Fitting a helical binder to a mixed polar and greasy surface

Some protein surfaces offer a binder one broad greasy patch. This one, on a DUF3055 domain-containing protein from Sulfoacidibacillus, is more mixed: hydrophobic side chains lie beside exposed backbone, aromatic rings and charged groups. A binder has to bury the greasy parts without leaving polar groups unsatisfied. Every structure and every binding outcome described here is computed; none has been measured.

The target, which may be one domain of a longer protein, reads: MENLDLLYDETEQCPVRYVGFIGLHSHFDLAIVSTSHFYAKKMVISTQTGKMALLSAQEAEDVAYLSSVFAITADEAEELSAFLCANL

The binder is a small helical protein, and it starts as: SKSPEEIERIAKRYYREAVDKVIEAEEAGDPDAPVYLNEAQLRAYPHARANPKPEVRAALVALLEELQGKPGMEDLKAVVEDLIEMVDAKLRQ

In silico complex, binder last:
């Protein structure tokens, strides 16, 4: 119990950007965490659902990937991708 | 004060645990493979970033070599390559 083996333990002050938007097919509420914890990837969290993903610029372009990891429709994922590509 | 051999063994176990579900899902044609790939990244990036050691690099290289023997797995291979590059960049600092 008291002899936990820590693999990492760090504190970071970093920007978190809160964004809400409505598209033709979608309504997103996001927290976008600009952190070094995941190296060069940003953590994008849907505050509606609690689903999250680590995204590079390339992954943000991948509509099928976004649809799967956020459990959203292709139409919703297209709108999310467009937003993320312009704003990551 | 862990030995180099112990550091490598721990890293191999950690990355194996992180990626086994991705490999399983890809081999099964599971449409949820991206979900497991995302989970693997959430586990692997912080560990590799916090432990930029030659032994961790060796564990990642061994994993990449195993994956290169498999058809497909291109997204997972890309993640492992990115982790190796990150460790290499930190070792040069």
């Amino acid at each position: 119990m008291e002899n936990l083996d820590l693999l990492y333990d760090e504190t970071e002050q970093c920007p978190v950007r809160y964004v809400g938007f409505i598209g033709l097919h979608s309504h997103f509420d996001l927290a976008i965490v600009s952190t070094s914890h995941f190296y060069a990837k940003k953590m994008v969290i849907s505050t509606q659902t609690g689903k999250m993903a680590l995204l590079s610029a390339q992954e943000a372009e991948d509509v099928a990937y976004l649809s799967s990891v956020f459990a959203i429709t292709a139409d919703e994922a297209e709108e999310l991708s467009a937003f993320l590509c312009a704003n990551l | 004060s862990k030995s180099p051999e112990e550091i490598e063994r721990i890293a191999k176990r950690y990355y194996r645990e992180a990626v086994d579900k991705v490999i399983e899902a890809e081999e099964a044609g599971d449409p949820d493979a991206p979900v497991y790939l995302n989970e693997a990244q959430l586990r692997a990036y912080p560990h590799a970033r916090a432990n930029p050691k030659p032994e961790v690099r060796a564990a990642l290289v061994a994993l990449l070599e195993e994956l290169q023997g498999k058809p497909g797995m291109e997204d997972l291979k890309a993640v492992v390559e990115d982790l190796i590059e990150m460790v290499d960049a930190k070792l040069r600092q």

On the target, Leu7, Tyr8 and Glu10 lie in one loop, and Ser36 to Lys41 in another. Strand residues Met43, Met52, Ala53 and Leu54 form the central floor, with Tyr65, Ser68 and Val69 on a neighbouring helix. The binder's second helix covers most of this, while its first helix reaches Leu7 and its fourth approaches Tyr39. The starting design is the first incumbent, and each trial modifies whichever design is then the incumbent.

Trial 1. Problem: The swaps are leucine in place of Met73, alanine in place of Leu83 and glutamine in place of Met86. Of the three old residues, only Met86, on helix 4, touches the target, resting against Tyr39. With respect to the target, is this variant predicted to improve on the incumbent?

Solution: No, it is a predicted step backward, and the incumbent stays. Gln86 still lies against Tyr39, while positions 73 and 83 still make no steady target contact. A polar side chain may suit the tyrosine ring less well than methionine, but the contacts alone don't explain the loss.

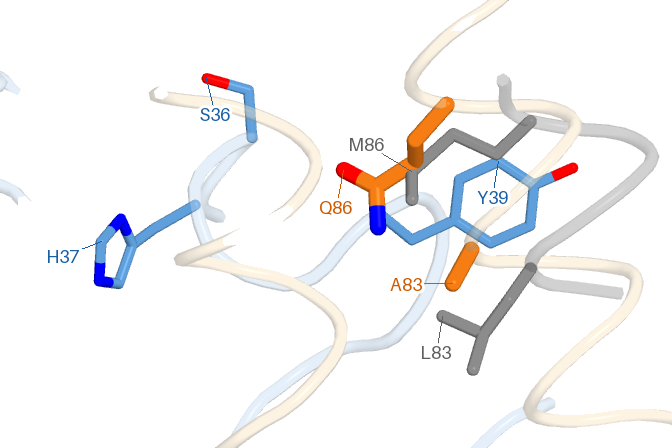
Glutamine in place of Met86 and alanine in place of Leu83, with old side chains gray, new ones orange, and the target's Ser36, His37 and Tyr39 blue. Throughout, dashed lines are the polar contacts of just the one model drawn; the text counts only contacts that most of the models share.

Trial 2. Problem: Isoleucine goes in place of Asn38 and tryptophan in place of Leu42, both on helix 2. The Asn38 side chain hydrogen-bonds to the backbone of the target's Met52 and Leu54 and lies against Ala53; Leu42 fits against Phe38 and Leu54. How do these swaps affect the modelled bound state?

Solution: It is predicted to be strongly destabilised, so the incumbent stays. The model gives no reliable placement for the new side chains, so no new contacts can be read. One likely factor is that isoleucine's side chain cannot replace asparagine's hydrogen bonds.

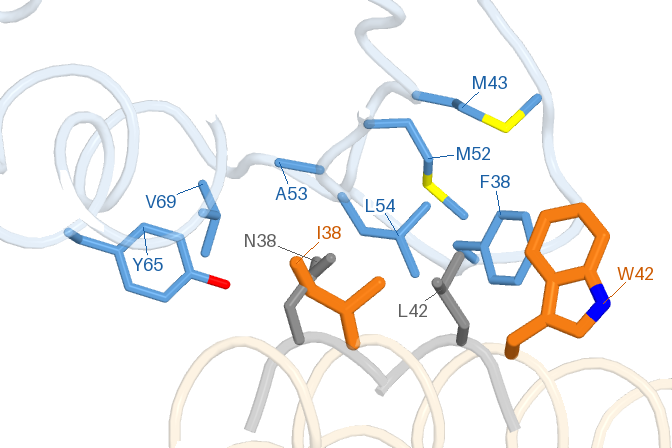
Isoleucine in place of Asn38 and tryptophan in place of Leu42, near the target's Phe38, Met43, Met52, Ala53, Leu54, Tyr65 and Val69.

Trial 3. Problem: Arginine goes in place of Met86 and isoleucine in place of Val87, again on helix 4. Met86 lies against the target's Tyr39, and Val87 has no steady contact. Does predicted binding survive intact?

Solution: Yes, it is roughly unchanged, and the incumbent stays. Arg86 keeps the contact with Tyr39 and adds a side-chain hydrogen bond to that residue's backbone; Ile87 only grazes the ring. Arginine's long side chain can offer both greasy and polar contact, which may be why little is lost.

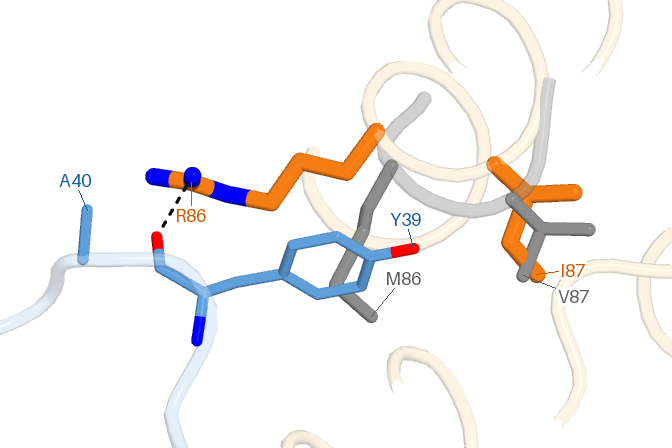
Arginine in place of Met86 and isoleucine in place of Val87, beside the target's Tyr39 and Ala40.

Trial 4. Problem: The swaps are glycine in place of Pro46, phenylalanine in place of His47 and glutamate in place of Ala89. Pro46 touches the target's Tyr8, His37 and Phe38; His47 touches Leu7; Ala89, on helix 4, touches nothing steadily. What is the predicted binding outcome?

Solution: Improved binding, so all three swaps carry forward. Gly46 keeps only light contact with Tyr8 and His37, while Phe47 still covers Leu7 and Glu89 now hydrogen-bonds to Tyr39. A likely contributor is phenylalanine's greasier ring against leucine, though the trial cannot separate the three effects.

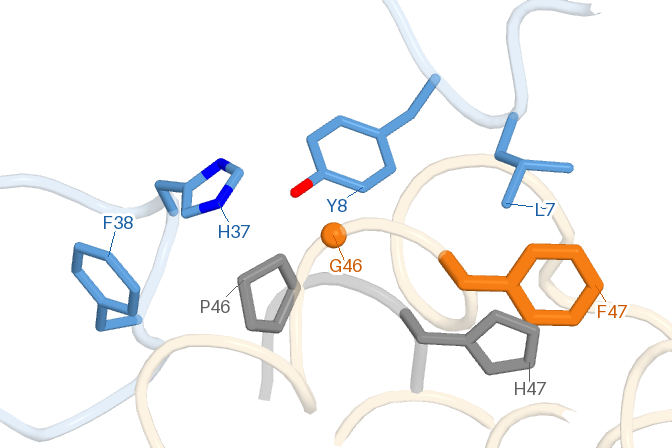
Glycine in place of Pro46 and phenylalanine in place of His47, near the target's Leu7, Tyr8, His37 and Phe38.

Trial 5. Problem: Glutamate goes in place of Arg49 and asparagine in place of Asp82. Arg49, on helix 2, forms a salt bridge with the target's Glu10, hydrogen-bonds to Ser36 and lies along His37. Asp82, on helix 4, sits lightly near Tyr39 and Lys41. Is the variant worth pursuing for predicted binding?

Solution: No, it is predicted to bind far worse, and the incumbent stays. Glu49 now sits near Glu10, negative beside negative, and the old contacts at this position are gone. That repulsion is the likeliest reason for the fall. Asn82 barely reaches Tyr39.

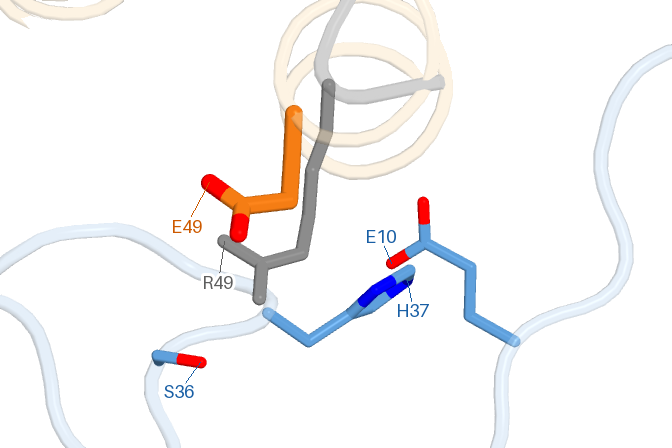
Glutamate in place of Arg49, facing the target's Glu10, Ser36 and His37.

Trial 6. Problem: Alanine goes in place of Pro34 and leucine in place of Phe47. Pro34, on helix 2, lies against the target's Tyr65 and Ser68, and Phe47 against Leu7. Is predicted binding tighter or looser?

Solution: Looser, so the incumbent stays. Ala34 keeps Tyr65 but loses Ser68. Leu47 touches both Leu7 and Tyr8, so contact is not simply missing there. The smaller side chain at position 34 may cover less surface, but the two swaps cannot be told apart.

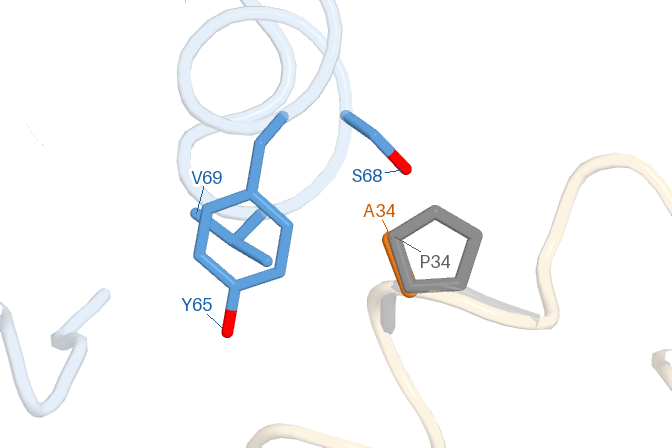
Alanine in place of Pro34, near the target's Tyr65, Ser68 and Val69.

Trial 7. Problem: Methionine goes in place of Asn38 and lysine in place of Arg49. Asn38 hydrogen-bonds to the backbone of the target's Met52 and Leu54; Arg49 pairs with Glu10 and hydrogen-bonds to Ser36. With respect to the target, is this a predicted improvement on the incumbent?

Solution: No, it is a large predicted step backward, and the incumbent stays. Met38 rests on Met52 and Ala53 without the hydrogen bonds. Lys49 keeps the salt bridge with Glu10 but not the hydrogen bonds to Ser36. Lost polar partners at both positions are a plausible cause.

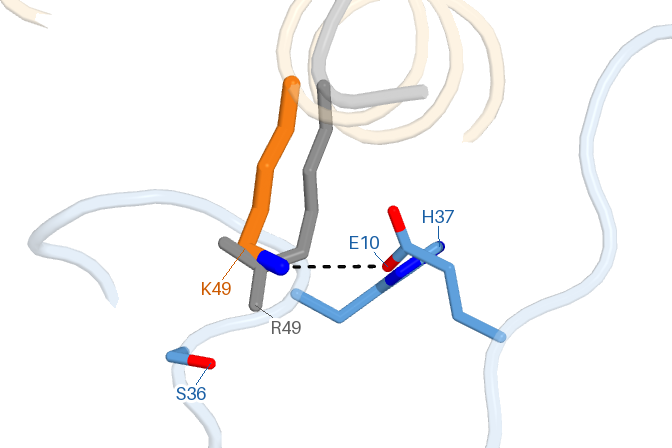
Lysine in place of Arg49, near the target's Glu10, Ser36 and His37.

Trial 8. Problem: Phenylalanine goes in place of Leu42 and tyrosine in place of Arg49. Leu42 lies against the target's Phe38, Met52 and Leu54. Arg49 has its salt bridge with Glu10 and its hydrogen bonds to Ser36. How do these swaps affect the modelled bound state?

Solution: It is predicted to be stabilised, so both swaps carry forward. Phe42 reaches further, adding Met43 and Ala53. Tyr49 gives up the salt bridge and hydrogen bonds yet still lies against Glu10, Ser36 and His37. The broader greasy contact of Phe42 probably helps, though neither swap is isolated.

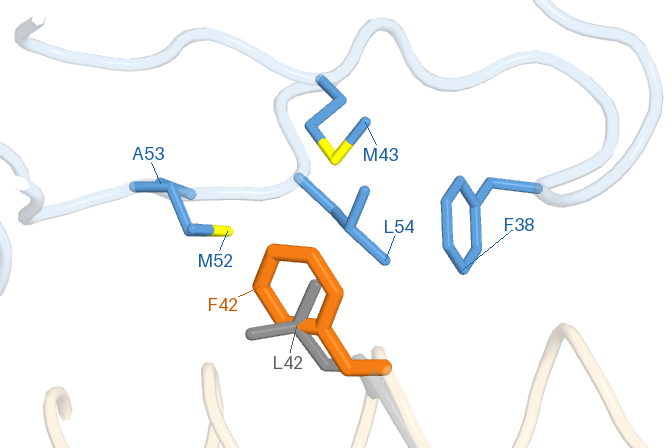
Phenylalanine in place of Leu42, over the target's Phe38, Met43, Met52, Ala53 and Leu54.

Trial 9. Problem: Glutamine goes in place of Tyr14 and glutamate in place of Pro34. Tyr14, on helix 1, covers the target's Leu7; Pro34 touches Tyr65 and Ser68. Does predicted binding survive intact?

Solution: No, it weakens, and the incumbent stays. Gln14 makes no steady contact. Glu34 still touches Tyr65 and hydrogen-bonds to Ser68, but lies near the target's Asp62, which is also negative. Losing the cover on Leu7 and adding like charges could both contribute.

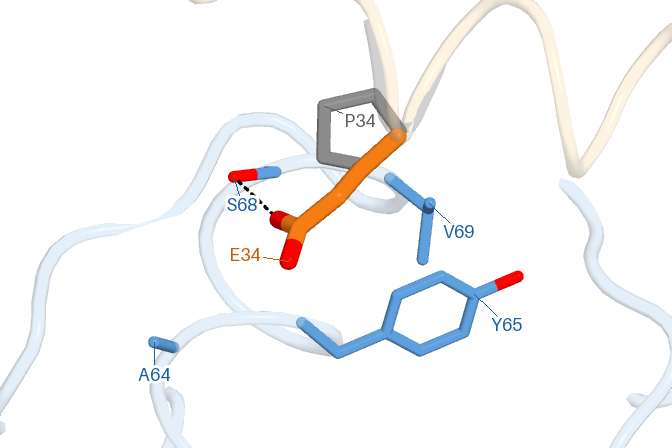
Glutamate in place of Pro34, near the target's Ala64, Tyr65, Ser68 and Val69.

Trial 10. Problem: Tryptophan goes in place of Tyr14 and glutamine in place of Asn38. Tyr14 rests on the target's Leu7; Asn38 hydrogen-bonds to the backbone of Met52 and Leu54 and lies against Ala53 and Val69. What is the predicted binding outcome?

Solution: Badly impaired binding, so the incumbent stays. Trp14 finds no steady contact. Gln38 keeps Ala53, Val69 and the bond to Leu54's backbone, and gains one to Tyr65, but loses Met52's backbone. The longer amide seems a poorer match here than asparagine, although Trp14 may share the blame.

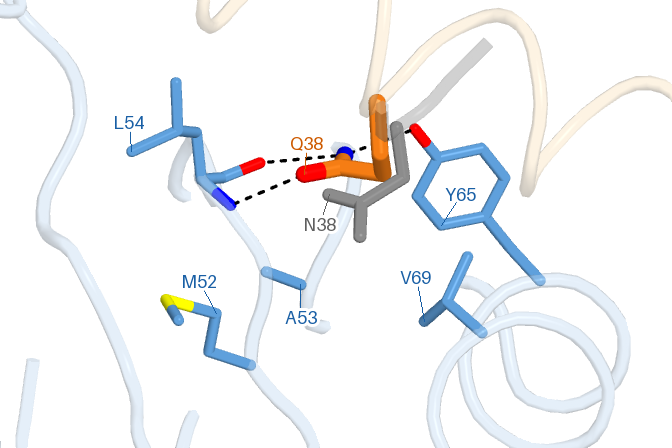
Glutamine in place of Asn38, near the target's Met52, Ala53, Leu54, Tyr65 and Val69.

Trial 11. Problem: Valine goes in place of Lys12 and lysine in place of Tyr49. Lys12, on helix 1, has no steady target contact; Tyr49 lies against the target's Glu10, Ser36 and His37. Is the variant worth pursuing for predicted binding?

Solution: No, it is predicted to bind worse, and the incumbent stays. Lys49 forms a salt bridge with Glu10 and touches His37, but leaves Ser36. The charge pair apparently does not repay the loss of the aromatic ring, though Tyr14 and Phe47 also lose their contact with Leu7.

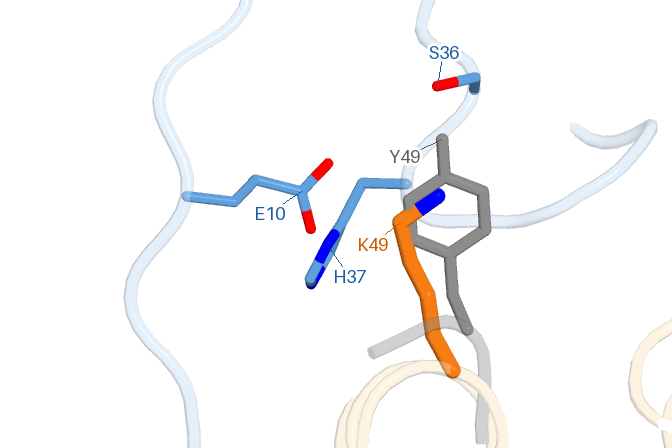
Lysine in place of Tyr49, near the target's Glu10, Ser36 and His37.

Trial 12. Problem: Threonine goes in place of Ile10 and arginine in place of Tyr49. Ile10, on helix 1, touches the target's Leu7; Tyr49 covers Glu10, Ser36 and His37. Is predicted binding tighter or looser?

Solution: Looser, and the incumbent stays. Arg49 recovers the salt bridge with Glu10 and the hydrogen bonds to Ser36, yet the design still falls behind. Thr10 loses Leu7, as does Phe47, so reduced greasy contact there is a reasonable suspect.

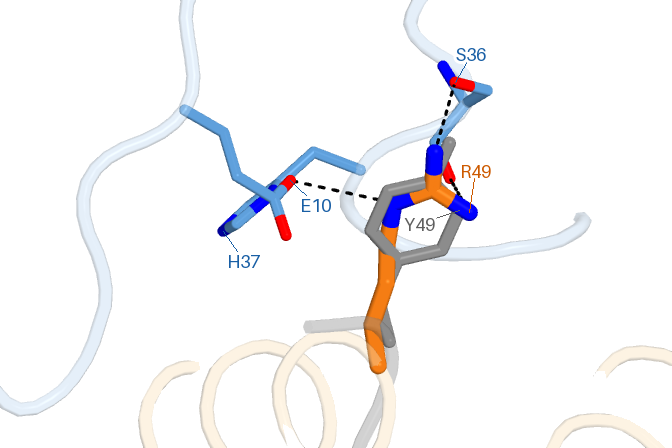
Arginine in place of Tyr49, near the target's Glu10, Ser36 and His37.

Trial 13. Problem: Proline goes in place of Gly46 and isoleucine in place of Val87. Gly46 only skims the target's Tyr8, His37 and Phe38, and Val87 has no steady contact. With respect to the target, is this a predicted improvement on the incumbent?

Solution: Yes, an improvement is predicted, and both swaps carry forward. Pro46 now lies firmly against Tyr8 and Phe38, while Ile87 still makes no steady contact. Proline offers greasy surface that glycine lacks, which probably helps, although the share due to Ile87 is unknown.

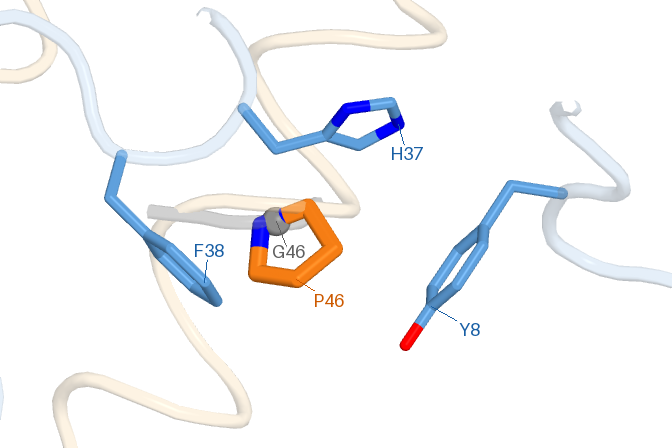
Proline in place of Gly46, near the target's Tyr8, His37 and Phe38.

Trial 14. Problem: Tryptophan goes in place of Phe42 and tyrosine in place of Phe47. Phe42 covers the target's Phe38, Met43, Met52, Ala53 and Leu54; Phe47 touches Leu7 and Tyr8. How do these swaps affect the modelled bound state?

Solution: It is predicted to be strongly destabilised, so the incumbent stays. Trp42 touches the same residues as Phe42, so its contacts don't explain the fall; its bulk may fit less comfortably. Tyr47 keeps Tyr8 but loses Leu7.

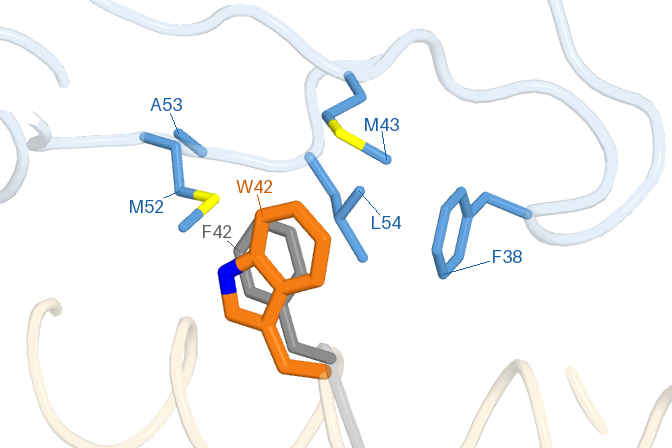
Tryptophan in place of Phe42, over the target's Phe38, Met43, Met52, Ala53 and Leu54.

Trial 15. Problem: The swaps are arginine in place of Tyr45, aspartate in place of Glu85 and leucine in place of Met86. Tyr45, on helix 2, lies against the target's Phe38 and Tyr39. On helix 4, Glu85 hydrogen-bonds to Tyr39 and Met86 touches it. Does predicted binding survive intact?

Solution: No, it weakens greatly, and the incumbent stays. Arg45 hydrogen-bonds to the backbone of Phe38 and Tyr39 but sits near Lys41, positive beside positive, a likely penalty. Asp85 touches Tyr39 without the hydrogen bond, and Leu86 keeps its contact.

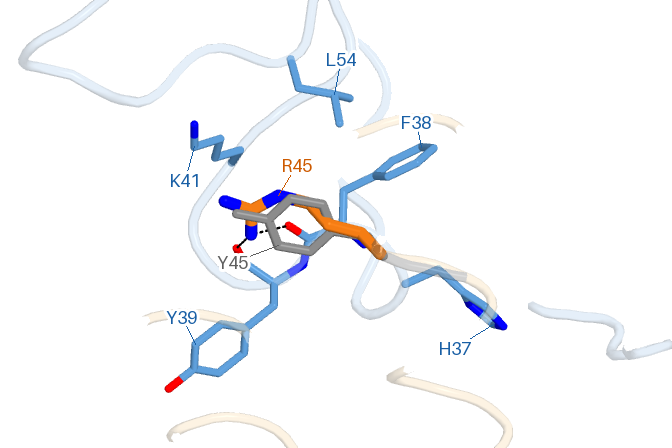
Arginine in place of Tyr45, near the target's His37, Phe38, Tyr39, Lys41 and Leu54.

Trial 16. Problem: The swaps are tyrosine in place of Pro34, leucine in place of Phe42 and leucine in place of Phe47. Pro34 touches the target's Tyr65, Phe42 spans the central floor and Phe47 covers Leu7 and Tyr8. What is the predicted binding outcome?

Solution: Impaired binding, so the incumbent stays. Tyr34 gains Ala64 and Ser68, but Leu42 keeps only Met52 and Leu54, and Leu47 only Tyr8. Losing two aromatic rings from greasy surroundings plausibly outweighs the gain at position 34.

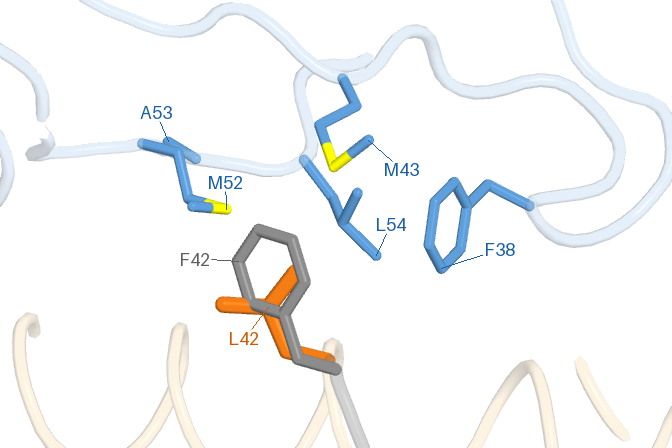
Leucine in place of Phe42, near the target's Phe38, Met43, Met52, Ala53 and Leu54.

Trial 17. Problem: Glutamate goes in place of Phe42 and leucine in place of Met86. Phe42 covers the target's Phe38, Met43, Met52, Ala53 and Leu54; Met86 touches Tyr39. Is the variant worth pursuing for predicted binding?

Solution: No, it is predicted to bind far worse, and the incumbent stays. Glu42 touches only Met52 and Leu54, while Leu86 still meets Tyr39. Placing a negative charge on a greasy floor is the probable main cost.

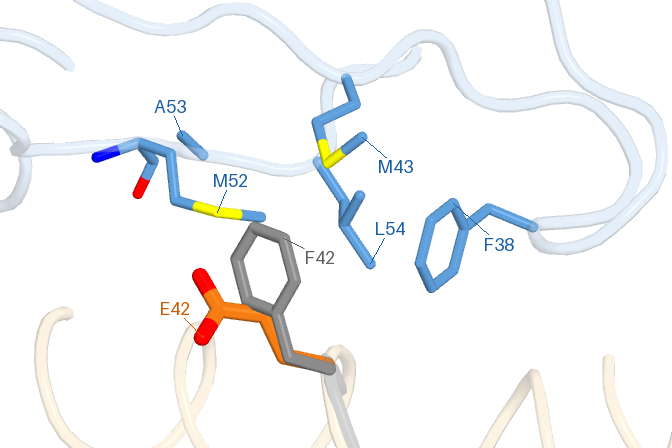
Glutamate in place of Phe42, near the target's Phe38, Met43, Met52, Ala53 and Leu54.

The best design overall is therefore the one from trial 13, predicted to bind far better than the start. It reads: SKSPEEIERIAKRYYREAVDKVIEAEEAGDPDAPVYLNEAQFRAYPFAYANPKPEVRAALVALLEELQGKPGMEDLKAVVEDLIEMIDEKLRQ

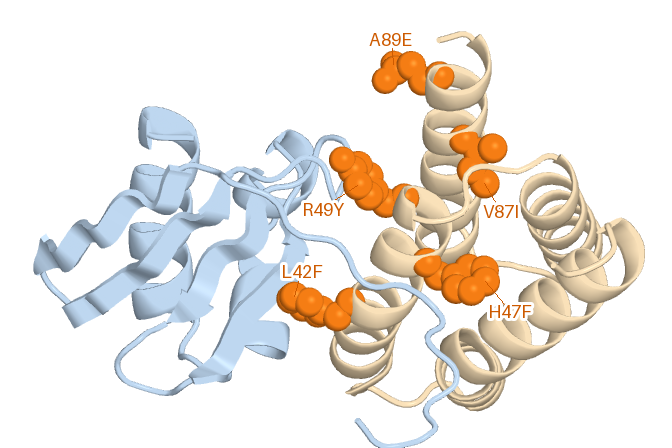
The whole final complex, with the target pale blue, the binder pale orange, and side chains that differ from the start shown as orange spheres.

What does this target want from a binder? Every trial combined swaps, so these lessons are what the predictions favor, not isolated effects.

Helix 2 carries most of the interface. At position 42, over the target's central floor, the predictions favor phenylalanine: leucine reaches less, tryptophan fares badly and glutamate brings charge where grease is wanted. At position 38, keep asparagine, whose side chain hydrogen-bonds to the backbone of Met52 and Leu54. Isoleucine, methionine and even glutamine all appear in much weaker designs.

At position 49, tyrosine against Ser36 and His37 is favored over lysine or arginine, despite their salt bridges with Glu10. Avoid glutamate, which faces that same negative charge. At position 47, phenylalanine suits Leu7 and Tyr8 better than the alternatives tried. Proline is a sound choice at position 46, but glycine also arrived in an improved design, so that preference is tentative. Proline at position 34 outlasts alanine, glutamate and tyrosine, again only in combined trials.

Around the edge, keep tyrosine at position 14 over Leu7 and at position 45 against Phe38 and Tyr39, where arginine would approach Lys41. On helix 4, Glu85 and Met86 both meet Tyr39. Methionine at 86 is a safe choice, although arginine there looked about equal. Overall, the predictions favor well-sized aromatic rings on the greasy surface, asparagine at the exposed backbone, and no charge placed beside its like.